# Two helices against a class III ribonucleotide reductase

The target is the large subunit of the anaerobic, class III ribonucleotide reductase from Lactobacillales, possibly just one domain of it. The site is a mostly helical surface toward the C-terminal end of the sequence, and the binder is a 93-residue minibinder with two helices.

Target sequence: MIALEEKITILPTLFVEKRDGRRVVFDVDKIDKALHKAADKVMDVTPLVEKRLNALTERIVTEIHSRFPQGVKIYEIQNIVEHELLEAKEYALAEEYITYRTQRDFERSKSDRYQL

Starting binder: SKISKKEKKEKAIKVLEQIKERIDERKEELFKQFIKLFRELKKLEKSGDNKGENEIEEEDIREALEDIDQKIRRLKKLKEVVEEIEEELEKES

The predicted pose of the binder on its target:
Amino acid sequence: MIALEEKITILPTLFVEKRDGRRVVFDVDKIDKALHKAADKVMDVTPLVEKRLNALTERIVTEIHSRFPQGVKIYEIQNIVEHELLEAKEYALAEEYITYRTQRDFERSKSDRYQL
Amino acid sequence: SKISKKEKKEKAIKVLEQIKERIDERKEELFKQFIKLFRELKKLEKSGDNKGENEIEEEDIREALEDIDQKIRRLKKLKEVVEEIEEELEKES
């Protein structure tokens, strides 16, 4: 019997296409870290919360592999994260995640016009 | 502390309204960026239309315009999801 975390480990390698065209190996840990960063700002991360975040990460990773087996862009990952948080009714977490992403995009656009 | 079902619903709706406000703010900023870049593109097209001298720069701007348009379209779809959730919550009385 394969443990749950081992099931994720045996999924095919997935590549992320960066904005500059580079391709890098998809790193599940970045999803987990992003969710924990948002959670730290809006709640106490208890063992029960940790279990919920792990379940969200598993669903997000599964959805990415299902929808984008040949490669995924960063904005597609971010859209999946946002929709999965809303579907899971994690509204405070969703607000924090969306706000953080919006602020970052906002700052970059103000300073990067000739790099568009 | 314990809060009633009505208070949980009202809190959730308030957060969803805040999300919609954030989305609208971002769409407005993207639209302003779109208009600014579009004007720059038209200036470049006019200044180089007889020689094609700005073709690489013009293509970069067109790609940026398309990227901004895609971001606006995705934010519209995200807002529709938020609106559907709000409607479902308001049916719970």

Initially, the binder's first helix runs past target Y91, E95, T102 and F106, while its second meets target Y75, E82, H83, L86 and I98. All structures and binding effects here are computed, and none has been measured. Each mutant is built from and compared with the incumbent, the best design so far. Replacements are always in the binder.

## 1. R22N

Binder R22, in the first helix, only grazes target T99. With asparagine there, predicted affinity falls, and the starting design stays. The mutant has no reliable placement, so the cause is uncertain, though arginine's reach or charge may matter more than its light contact suggests.

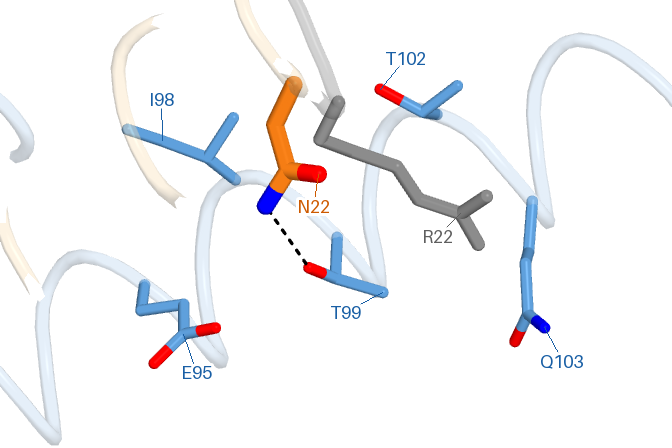
R22N beside target E95, T99 and T102, with the old side chain gray, the new one orange and target residues blue. Each close-up shows one of several predicted models, with close polar atoms joined by dashes; a bond that most other predictions lack is treated as absent in the text.

## 2. A12F and E40D

In the first helix, binder A12 rests against target Y91, and binder E40 forms a salt bridge with target R113. The pair is strongly disfavored by the calculation, which cannot place it confidently. Phenylalanine may crowd the tyrosine, or aspartate may fall short of the arginine.

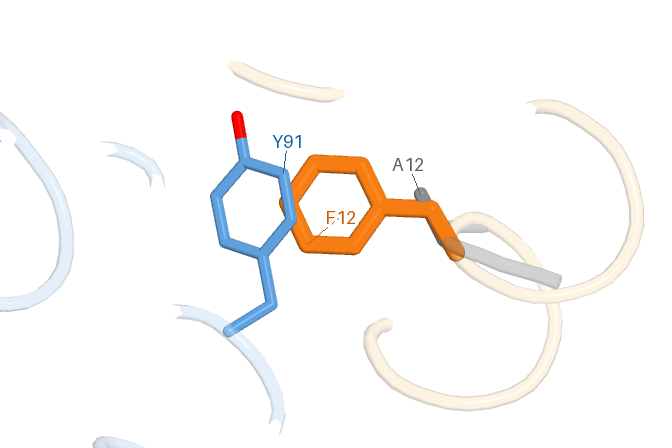
A12F near target Y91, with the mutant laid onto the earlier design's pose.

## 3. L37F and A64N

Neither binder L37, in the first helix, nor A64, in the second, touches the target consistently. This mutant comes out ahead in the prediction and becomes the incumbent. F37 still lacks a persistent contact, and N64 only brushes target K110, so the contacts do not explain the gain.

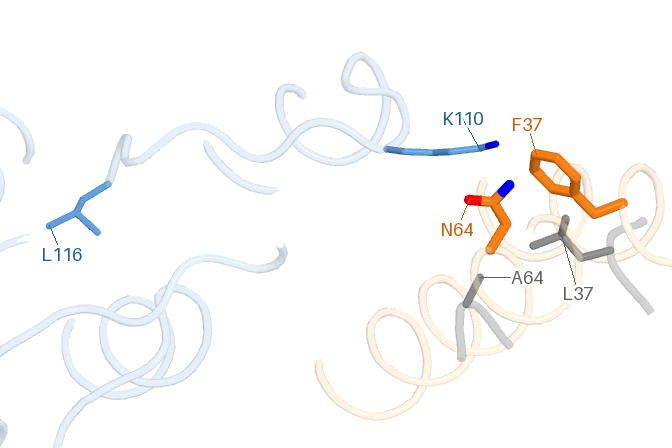
A64N and L37F with target K110 and L116.

## 4. I19V and R74L

Binder I19, in the first helix, lies against target E95. Binder R74, in the second, touches target N79 and pairs with E82. Predicted affinity falls sharply, and no dependable pose emerges. Leucine cannot keep the salt bridge and valine offers less packing surface, so either could be responsible.

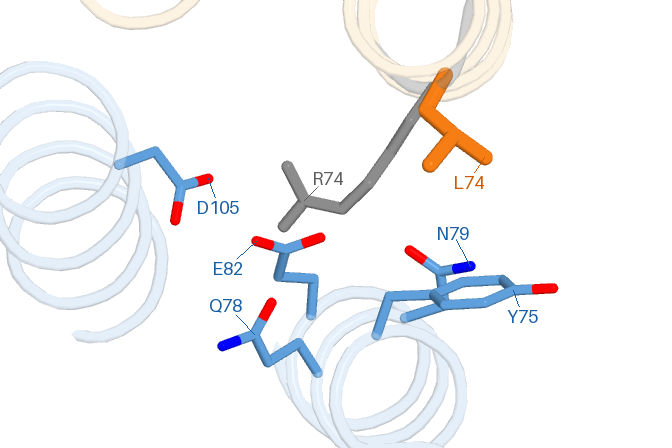
R74L near target Y75, N79 and E82, with the mutant laid onto the earlier design's pose.

## 5. I85Y

Binder I85, late in the second helix, nestles against target L86 and Y91. Tyrosine is strongly favored by the calculation and is carried forward.

Y85 lies against target H83, L86 and E87, and hydrogen bonds to H83 and E87. A ring tipped with a hydroxyl seems well suited to this patch, where a leucine sits among polar side chains. The pose also shifts: binder I19 gains target A94 and I98, and binder R26 gains a hydrogen bond to target T102. Part of the benefit probably comes from this reseating of the first helix.

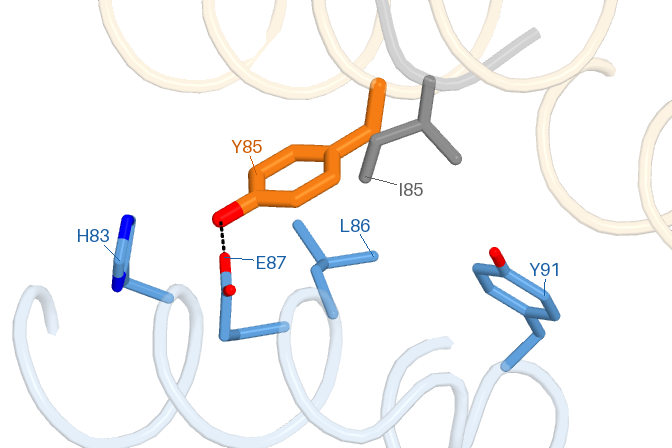
I85Y among target H83, L86, E87 and Y91.

## 6. L30V and F37H

Along the first helix, binder L30 leans on target F106, and binder F37 now skims target S109, K110 and S111. The mutant comes out far behind in the prediction. V30 still meets F106, as binder R26 and Q33 now do, while H37 makes no lasting contact. The contacts explain little, but both replacements reduce hydrophobic bulk and might loosen the binder's own packing.

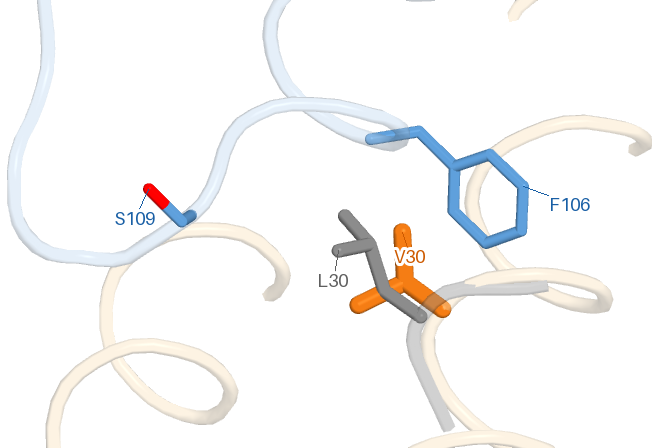
L30V with target F106 and S109.

## 7. A12D and I19V

Binder A12 touches target Y91, and binder I19 spans target A94, E95 and I98. The calculation strongly disfavors the combination. D12 stays against Y91, but V19 keeps only E95. The pose shifts, and although binder R74 gains a salt bridge to target E82, binder Q18, R22 and R26 lose links to target E95, T99 and Q103, respectively. A charge against the ring or thinner packing could each unseat the helix.

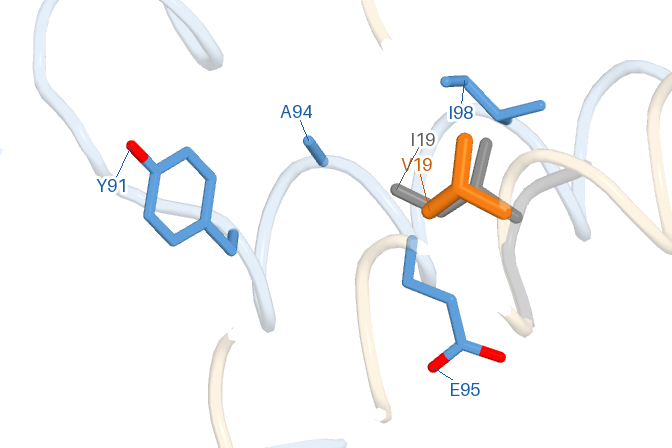
I19V with target A94, E95 and I98.

## 8. Q33N and L89M

Binder Q33, in the first helix, contacts target K110, while binder L89, near the C-terminus, grazes target Y91. Predicted affinity falls steeply. N33 hydrogen bonds to target S109 and M89 settles against Y91, but binder Q18 and R26 lose hydrogen bonds to target E95 and T102, and binder L30 leaves target F106. The local gains appear to cost the first helix its fit.

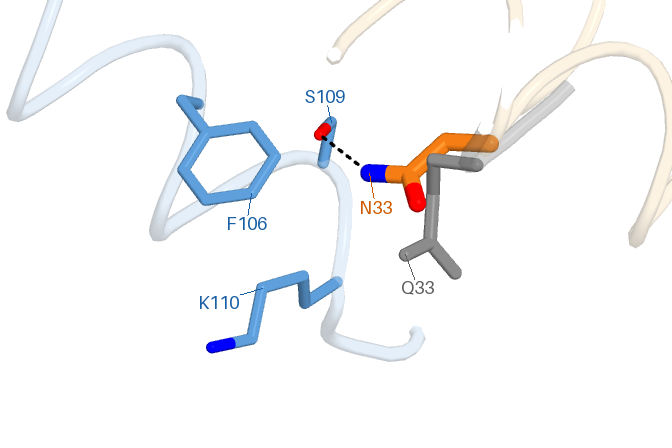
Q33N with target F106, S109 and K110.

## 9. V15P

Binder V15 sits against target Y91 and E95. Proline puts the mutant far behind in the prediction, with no trustworthy pose. Lacking a backbone amide hydrogen, it probably distorts the first helix just where it meets the target.

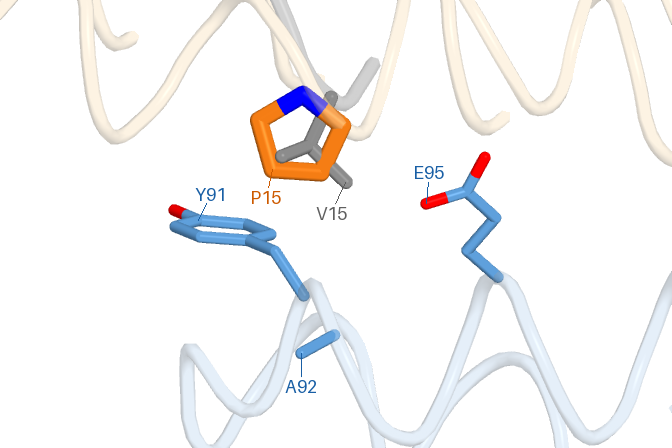
V15P near target Y91, A92 and E95, with the mutant laid onto the earlier design's pose.

## 10. D67Y and L75Q

In the second helix, binder D67 has no regular target partner, and binder L75 touches target T102. The calculation strongly disfavors this mutant and leaves its placement uncertain. Glutamine may spoil a nonpolar contact, or tyrosine may be too bulky; their effects cannot be separated.

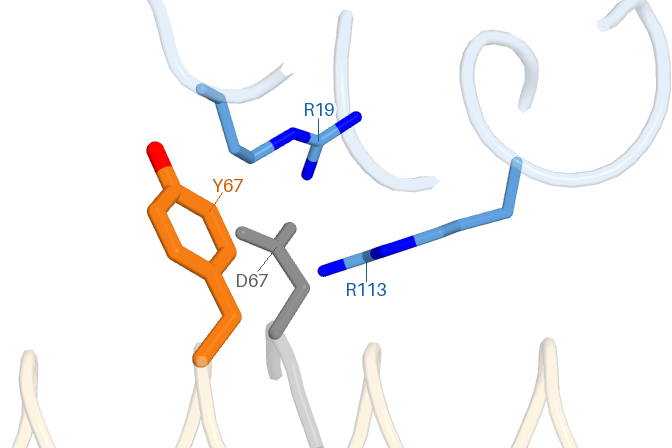
D67Y with target R19 and R113.

## 11. R26L and Y85F

Binder R26 lies along target T102 and Q103 and hydrogen bonds to both. Binder Y85 covers target H83, L86 and E87, bonding to the histidine and glutamate. Predicted affinity falls heavily, and no convincing complex results. Both replacements remove hydrogen-bonding groups, so this pair cannot say which loss matters.

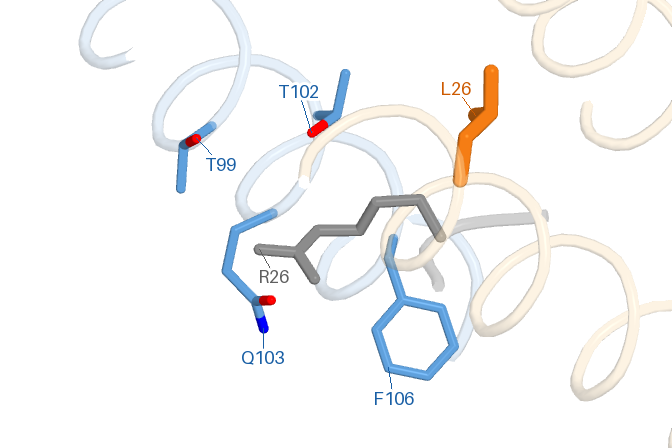
R26L near target T102 and Q103, with the mutant laid onto the earlier design's pose.

## 12. Q18E and E29R

In the first helix, binder Q18 hydrogen bonds to target E95, and binder E29 rests on target F106. The mutant comes out well behind in the prediction, without a reliable pose. Repulsion between binder E18 and target E95 is plausible, though the charge reversal at binder position 29 could also contribute.

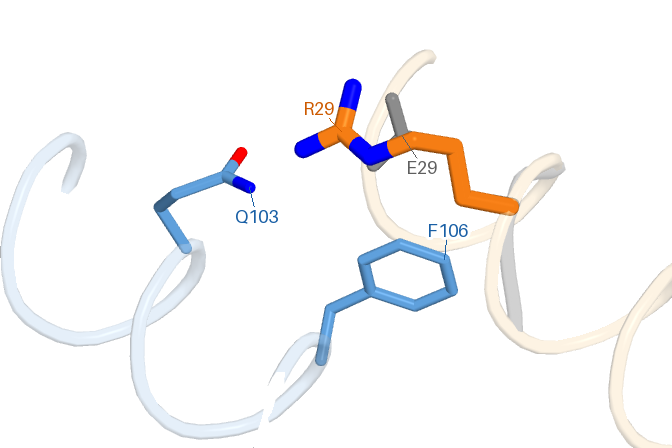
E29R near target Q103 and F106, with the mutant laid onto the earlier design's pose.

## 13. Q18R and D67E

Binder Q18 again starts with its hydrogen bond to target E95, and binder D67 with no consistent contact. Predicted affinity rises, and both replacements enter the incumbent.

R18 lies against target E95 and forms a salt bridge with it, while E67 just reaches target R19. Binder R26 also gains a hydrogen bond to the backbone of target T99. Charge complementarity at E95 is an appealing explanation, but neither replacement is tested alone.

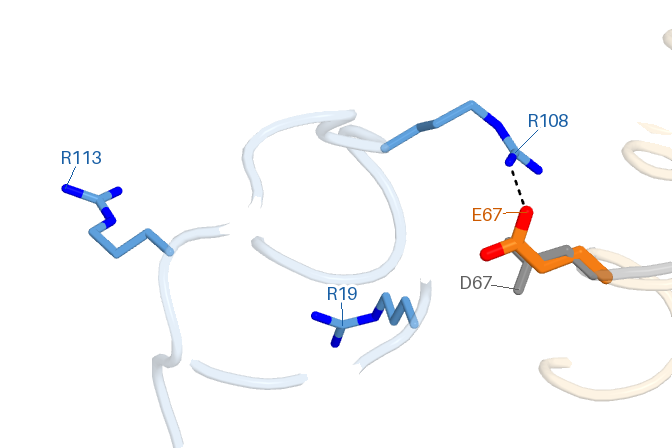
D67E with target R19, R108 and R113.

## 14. R26L and K71D

Binder R26 now hydrogen bonds to target T102, Q103 and the T99 backbone. Binder K71, in the second helix, bonds to the backbone of target D105. The pair is heavily disfavored by the calculation. L26 keeps only nonbonded contact with T102, and D71 pairs with target R19 but sits near the like-charged D105. Despite gains elsewhere, binder V15 loses target E95 and binder I19 loses target A94 and I98, suggesting a poorer seat for the first helix.

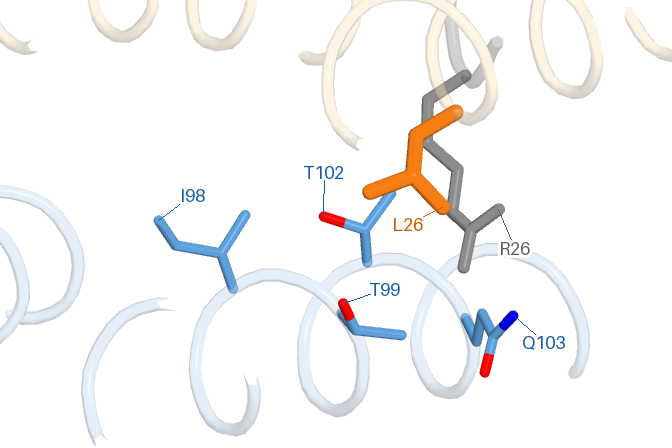
R26L with target I98, T99, T102 and Q103.

## 15. R26L

Here the only change is at binder R26, with its bonds to target T99, T102 and Q103. Predicted affinity falls sharply, and the binder cannot be placed with confidence. Leucine alone is therefore enough for a large loss, presumably because it lacks both arginine's reach and its hydrogen-bond donors.

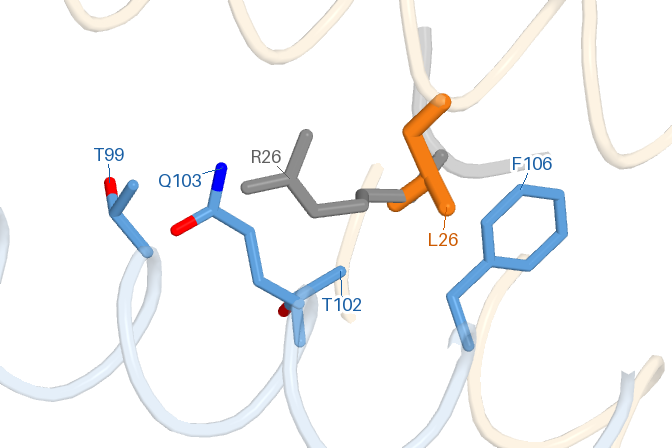
R26L with target T99, T102, Q103 and F106.

## 16. R26L and Q33M

The replacement of binder R26, bonded to target T99, T102 and Q103, is now combined with one at binder Q33, which lightly touches target F106. This mutant finishes far behind in the prediction, again with no secure pose. Methionine evidently does not rescue R26L.

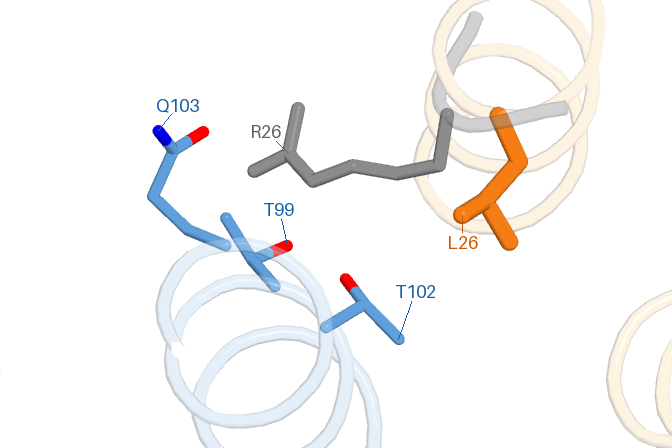
R26L near target T99, T102 and Q103, with the mutant laid onto the earlier design's pose.

## 17. Q33M

Binder Q33, with its faint contact to target F106, is replaced alone. Predicted affinity is essentially unchanged, and the incumbent stays. M33 lies against target F106, S109 and K110, and binder K71 gains a hydrogen bond to S109, but binder R26 loses its bonds to target T99 and T102. Gains and losses may cancel, and the result points to R26L as the liability in the previous mutant.

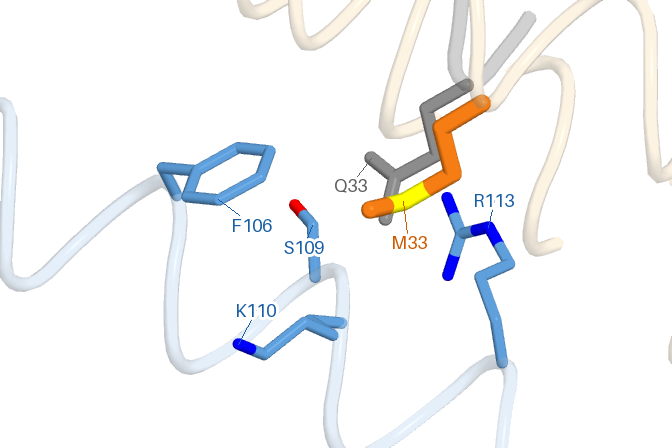
Q33M with target F106, S109 and K110.

## 18. E67L and L78F

In the second helix, binder E67 brushes target R19, and binder L78 fits against target E82 and I98. The calculation strongly disfavors the pair and finds no reliable arrangement. Phenylalanine may overfill the space between the target's helices, although losing the acid near target R19 could also count.

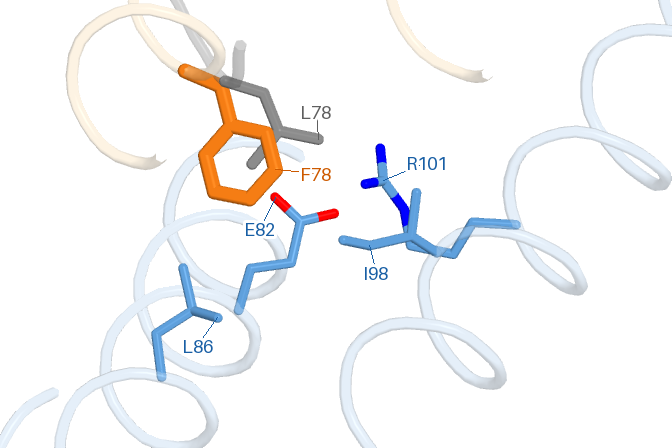
L78F among target E82, L86, I98 and R101.

## 19. R26N

Binder R26, bonded to target T99, T102 and Q103, becomes a short polar residue. The mutant comes out far behind in the prediction. N26 hydrogen bonds to T102 and touches F106, but reaches neither T99 nor Q103. New salt bridges, from binder D60 to target R108 and binder R74 to target E82, do not compensate. Since leucine and asparagine both lose ground, the position probably needs arginine's length or charge as well as polarity.

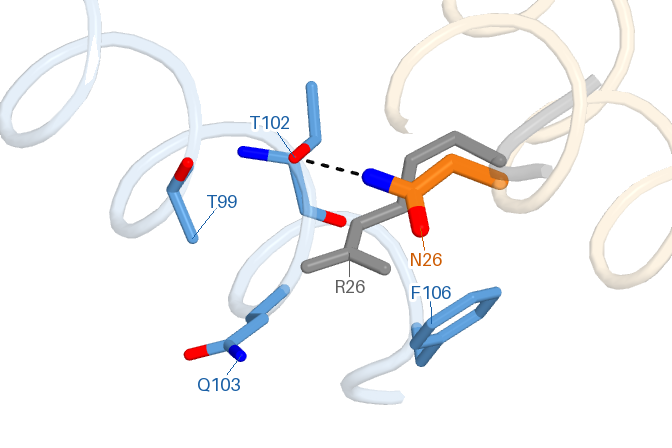
R26N with target T99, T102, Q103 and F106.

## The resulting design and what the target wants

The best design overall is mutant 13, which carries Q18R, L37F, A64N, D67E and I85Y. It has a confidently modelled interface and comes out far ahead of the start in the prediction.

Final binder: SKISKKEKKEKAIKVLERIKERIDERKEELFKQFIKFFRELKKLEKSGDNKGENEIEEEDIRENLEEIDQKIRRLKKLKEVVEEYEEELEKES

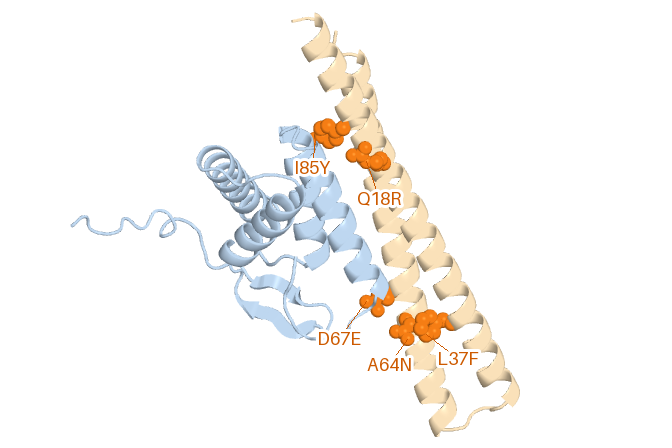
The whole final complex, with the target pale blue, the binder pale orange and side chains that differ from the start as orange spheres.

The predictions most clearly favor two binder residues. Tyrosine at 85 covers target H83, L86 and E87 and, in the final model, hydrogen bonds to E87. Arginine at 26 reaches target T102, Q103 and the T99 backbone, and neither leucine nor asparagine substitutes for it. Single replacements also support keeping arginine at binder position 22 and an unbroken helix at 15.

The remaining preferences rest on paired replacements or on contacts, and are less certain. The predictions favor a positive side chain at binder position 18, facing target E95, and a lysine at 71, by target D105. They also favor retaining the aliphatic surface: binder A12, V15 and L16 around target Y91, binder I19 and L78 at target I98, binder L75 at target T102, and binder L30 at target F106.

The changes to avoid are proline in the contacting helix, shorter side chains at binder positions 22 and 26 and, more tentatively, acids facing target E95 or D105 and aromatic bulk at binder positions 12 and 78. An added contact is no guarantee of higher predicted affinity, particularly when the first helix gives up part of its hold on the target between E95 and F106.